# Nanobody variants against the Obg domain of GTPase Obg

The nanobody covered a patch of β-strands and adjoining loops on the Obg domain of GTPase Obg from Picosynechococcus sp., where hydrophobic side chains lay among charged ones. Every structure and effect on binding described here was computed rather than measured.

Target sequence: MQFIDHAEIEVIAGKGGDGIVAFRREKYVPAGGPAGGNGGWGGSVIFRAEENLQTLLDFRYARTFKAQDGERGGPNNCTGASGEDLIVDVPCGTVIYDRETDEEIGDLVFHGQIFCVAKGGKGGLGNKHFLSNKNRAPEYALPGLEGEIKQLRLELKLL

Starting nanobody: EVQLVESGGGVVQPGGSLRLSCAASGFTLGSYTMYWYRQAAGIERELIASIMILGFTDYVDSVKGRFTISRDNSENTMYLQMNSLRAEDTGLYYCAAKTDRGGIKREYWGQGTLVTVSS

Structure prediction before any mutation:
Amino acid sequence: MQFIDHAEIEVIAGKGGDGIVAFRREKYVPAGGPAGGNGGWGGSVIFRAEENLQTLLDFRYARTFKAQDGERGGPNNCTGASGEDLIVDVPCGTVIYDRETDEEIGDLVFHGQIFCVAKGGKGGLGNKHFLSNKNRAPEYALPGLEGEIKQLRLELKLL
Amino acid sequence: EVQLVESGGGVVQPGGSLRLSCAASGFTLGSYTMYWYRQAAGIERELIASIMILGFTDYVDSVKGRFTISRDNSENTMYLQMNSLRAEDTGLYYCAAKTDRGGIKREYWGQGTLVTVSS
């Protein structure tokens, strides 16, 4: 099988989940306080050096790596679950370049070494977060933040 | 043989503390998002805390400020420090590990350790 020492890929971290607008419902009480929960973190894309890999051949056919989005918040102050991180194994000796800037952004040397290539987005804030003396019933929430999207070049420098 | 084994459960008075451990074998815990769930009698299992691979933590509001999740990769063990325990914290506590490696998802669960908060 061919030895491949370079690859070009796209990595897409997960979006943070949105915060929500919700209010506590209590029997016999007309107005409840804000109770919208936050969204969870989006998952990150993480490279892991693997000593049993000797080539970038697997990246010839798998060029896009997307981590899971975070879940939106829920009522009753329920925080949304964070999205799962995506681990992508690479050979020890893999160097990572940003294709747009041509800058080296990481260098994976030892077995088990990890490097985050795309950070997941932070979850959004639910309406509970905006309770204040001036606004006792906030009717808005913040969306989750986008995760990082990067175009990468991988090069194997140590065989 | 992949296993997660919880320990540290027991009977404690309200206001007391316990430290739960989740020891992993057969895999390296640092490549997994780790979770603590609890299940009270007659209630669905609820996620209470998580620690992501990069160390970010999340908690449900009912335990925030009282419970601390942590991980020691050199011991291949996750912990849950539980302070200011309340009767409502009584239940069976499970650890779980989840990962996504190149689109291949894996999920492991422990058997649970019982925590009882009573006077």

Residues were numbered sequentially along each chain, not by an antibody scheme. Each design made one replacement in the best design so far.

1. I to K at position 53, in CDR2, scored below the starting nanobody. A hydrophobic side chain became charged, but neither version could be placed reliably on the target, so no contact explained the result.

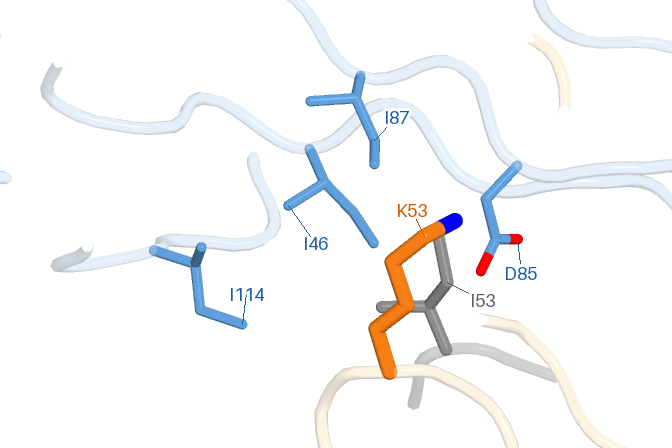
I to K at position 53, with the old side chain gray, the new one orange, and target residues I46, D85, I87 and I114 blue. Throughout, dashed lines are the polar contacts of just the one model drawn; the text counts only contacts that most of the models share.

2. D to S at position 100, in CDR3, decreased predicted affinity. The side chain became shorter and lost its charge, and the binding mode remained uncertain.

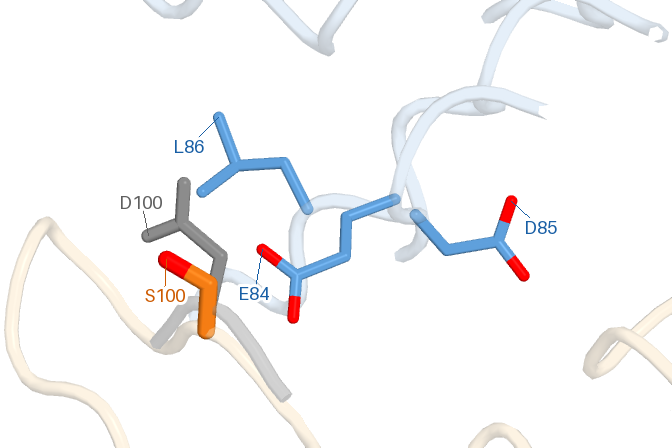
D to S at position 100, with target E84, D85 and L86.

3. R to K at position 101, in CDR3, was predicted to be deleterious. Lysine kept the positive charge, suggesting that arginine's guanidinium group mattered, although no dependable structure supported this.

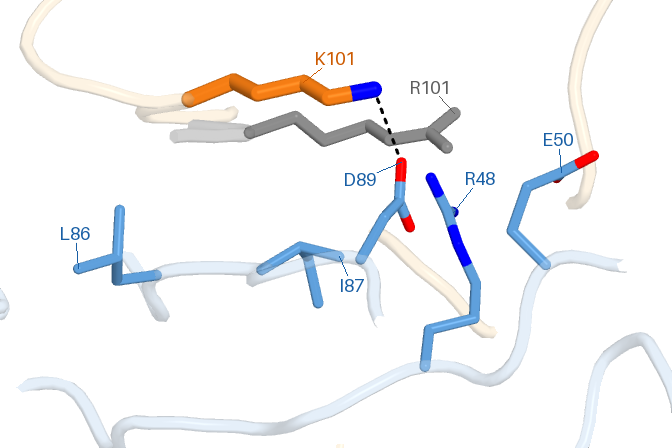
R to K at position 101, with target R48, E50, I87 and D89.

4. D to T at position 100 was predicted to weaken binding. With this neutral, β-branched residue, the nanobody still lacked a well-defined orientation.

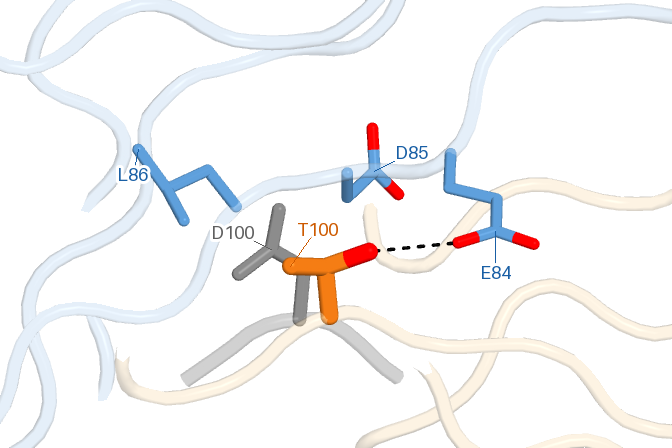
D to T at position 100, with target E84, D85 and L86.

5. D to Y at position 100 scored below the start, which remained the best design so far. An aromatic ring, like the small polar groups, did not match aspartate, and its contacts were too uncertain to interpret.

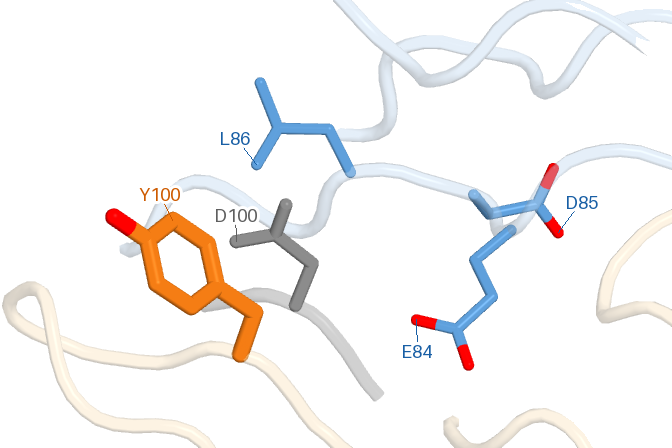
D to Y at position 100, with target E84, D85 and L86.

6. S to Y at position 31, in CDR1, greatly increased predicted affinity and was carried forward. The complex could now be modelled with confidence. Y31 rested against target R48, G112 and I114 and hydrogen-bonded to the G112 backbone. Tyrosine probably anchored the loop by supplying a broad packing surface and extending a hydroxyl beyond serine's reach.

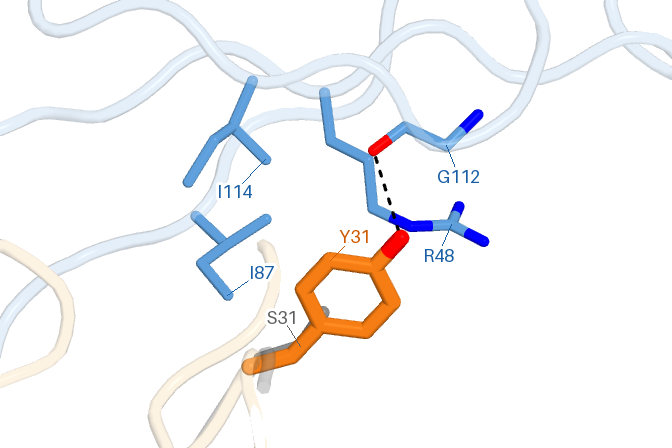
S to Y at position 31, with target R48, I87, G112 and I114.

7. F to R at position 56, in CDR2, was predicted to strengthen binding and was retained. Phenylalanine had contacted target W41 and K119; arginine stayed against W41 and added a hydrogen bond to target S82. Its flat, polar end plausibly suited both partners. The gain came despite the loss of binder M52's contact with S82, binder I53's backbone hydrogen bond to target D85, and binder K105's salt bridge to target E84.

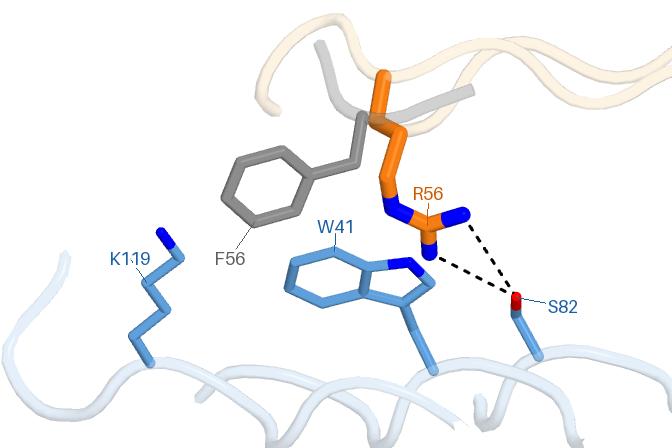
F to R at position 56, with target W41, S82 and K119.

8. Y to Q at position 31 scored below design 7, the best design so far. Glutamine touched target R48 and hydrogen-bonded to it, but gave up the contacts with G112 and I114. The new bond apparently did not compensate for those losses.

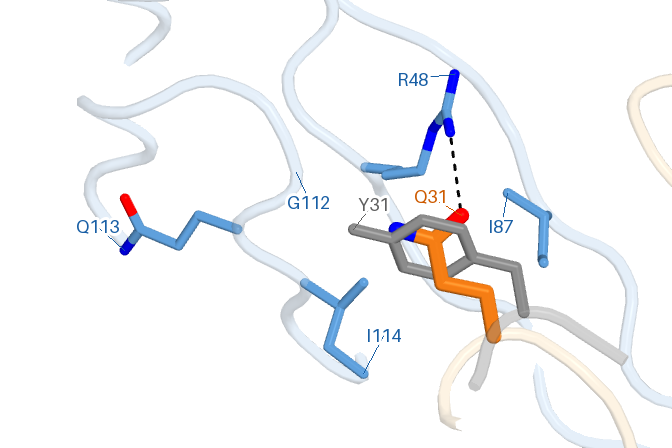
Y to Q at position 31, with target R48, G112 and I114.

9. Y to F at position 31 sharply decreased predicted affinity. The ring still lay against target R48, G112 and I114, but without a hydroxyl it could not bond to the G112 backbone. Since glutamine had cost less, a far-reaching polar group appeared to matter more here than ring packing alone.

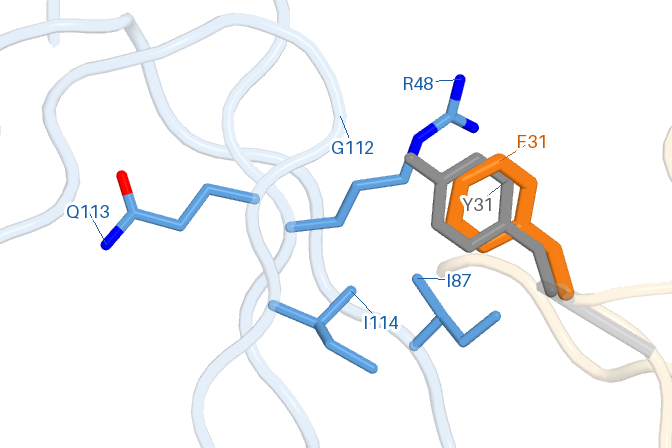
Y to F at position 31, with target R48, G112 and I114.

10. D to G at position 100 was predicted to be strongly deleterious. Aspartate had packed against target L86 and shared a main-chain hydrogen bond with I87, whereas glycine only grazed D85 and I87. The nanobody shifted, and its R101 gained contact with target E84 and main-chain bonds to D85 and I87. Binder Y31 lost its R48 contact and G112 bond, and binder I53 left I87. Glycine's flexibility may have let CDR3 slip along the target strand.

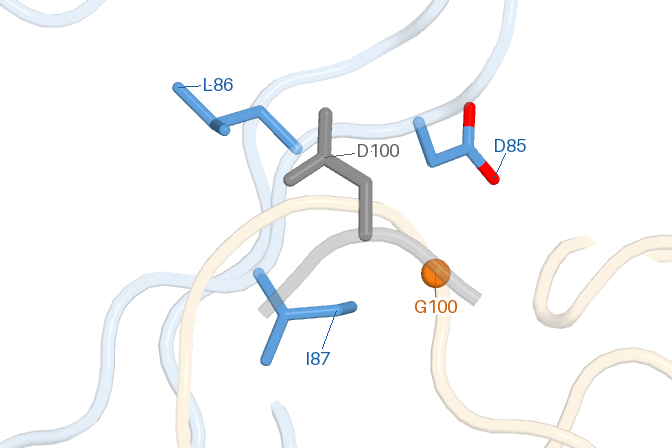
D to G at position 100, with target D85, L86 and I87.

11. G to N at position 102, in CDR3, was predicted to be beneficial and gave the new best design so far. Asparagine preserved glycine's main-chain bond to target I87, while also packing against target D89 and hydrogen-bonding to its backbone and side chain. Salt bridges formed from binder R101 to target E50 and from binder K105 to target E84. The amide probably helped by extending the bonding along the strand.

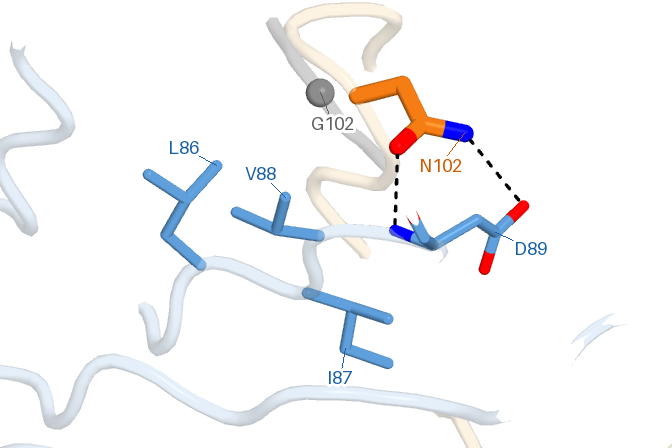
G to N at position 102, with target I87, V88 and D89.

12. R to K at position 56 scored below design 11. Lysine still touched target W41 but lost the hydrogen bond to S82, while binder I53 gained contact with target D85. Both phenylalanine and lysine lacked the S82 bond, suggesting that it, rather than charge alone, favored arginine.

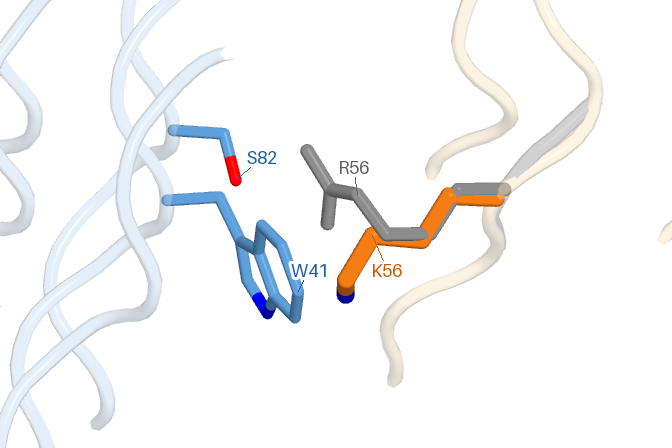
R to K at position 56, with target W41 and S82.

13. N to K at position 102 was predicted to weaken binding substantially. Lysine kept the main-chain bond to target I87, touched V88 and formed a salt bridge with the target's D58. However, it abandoned D89, binder R101 lost its contacts with target R48 and E50, and binder K105 lost its bridge to E84. One new ion pair seemed a poor exchange for that network.

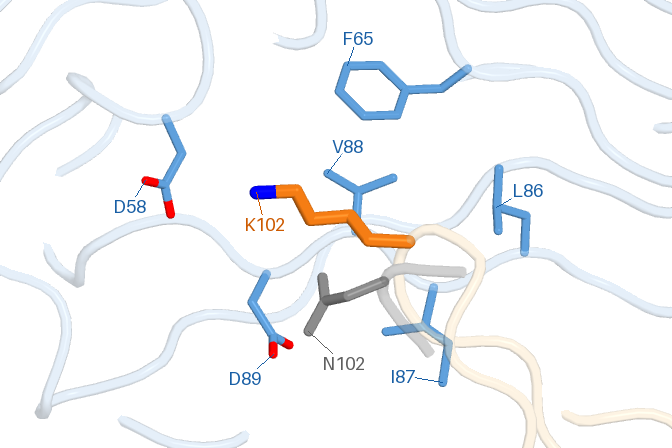
N to K at position 102, with target D58, I87, V88 and D89.

14. D to S at position 100, this time applied to design 11, decreased predicted affinity. Serine maintained the main-chain bond to target I87 and removed a negative charge near target E84, and binder Y31 gained contact with I87. These features were apparently outweighed by the loss of packing against target L86 and of binder K105's salt bridge to E84.

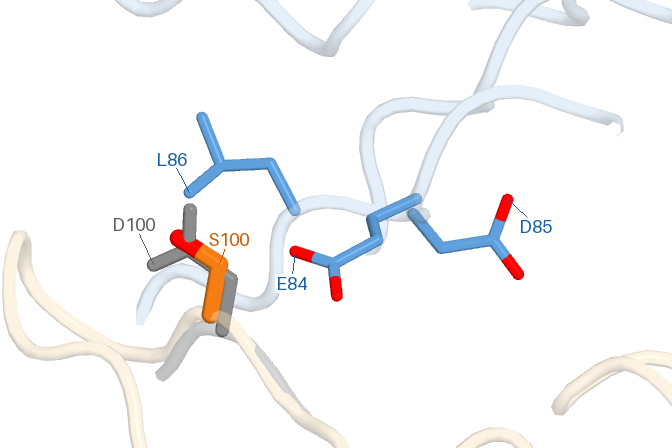
D to S at position 100, with target E84, D85 and L86.

15. T to M at position 99, in CDR3, scored far below the best design so far. Threonine had only brushed target I87; methionine packed against it, while binder R101 lost its own contact there. The longer side chain may have crowded R101, although the contacts did not fully explain so large a drop.

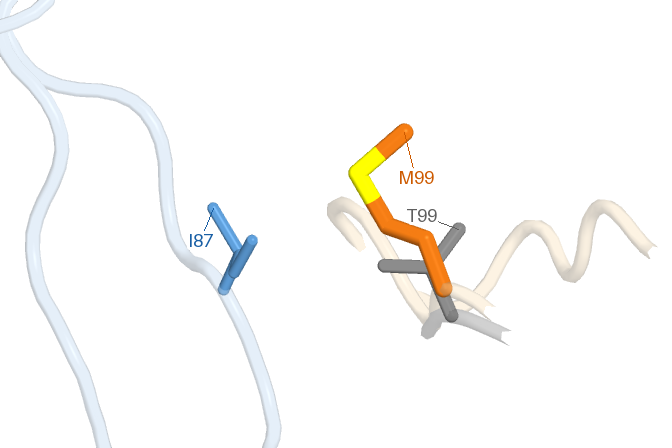
T to M at position 99, with target I87.

Design 11 was the best overall, scoring far above the start with a confidently predicted interface. It combined S to Y at position 31, F to R at position 56 and G to N at position 102.

Final nanobody: EVQLVESGGGVVQPGGSLRLSCAASGFTLGYYTMYWYRQAAGIERELIASIMILGRTDYVDSVKGRFTISRDNSENTMYLQMNSLRAEDTGLYYCAAKTDRNGIKREYWGQGTLVTVSS

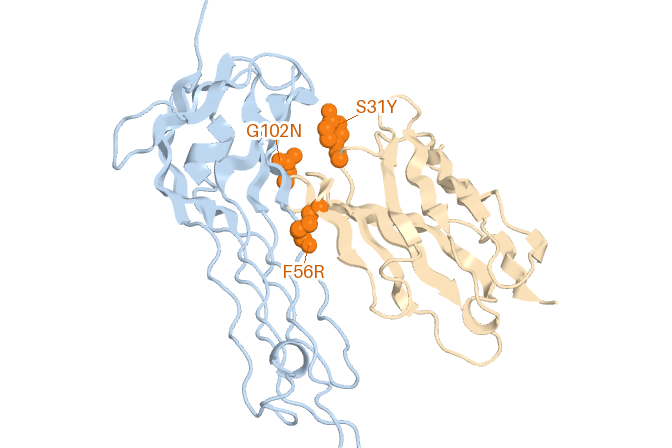
The final complex, with the target pale blue, the nanobody pale orange and side chains that differ from the start as orange spheres.

The predictions favored a binder whose CDR3 paired with the target backbone at I87. This called for aspartate at position 100 against target L86, arginine at 101 bridging to target E50 and D89, and a short amide at 102 bonding to D89. They also favored a hydroxyl-bearing ring at position 31 to reach target G112, and arginine at 56 to engage target W41 and S82. Hydrophobic binder residues I53 and L54 covered target I46, I87 and C116, although L54 was never varied. The replacements to avoid most, by prediction, were phenylalanine at 31, methionine at 99, glycine at 100 and lysine at 102; lysine was also disfavored at 53, 56 and 101.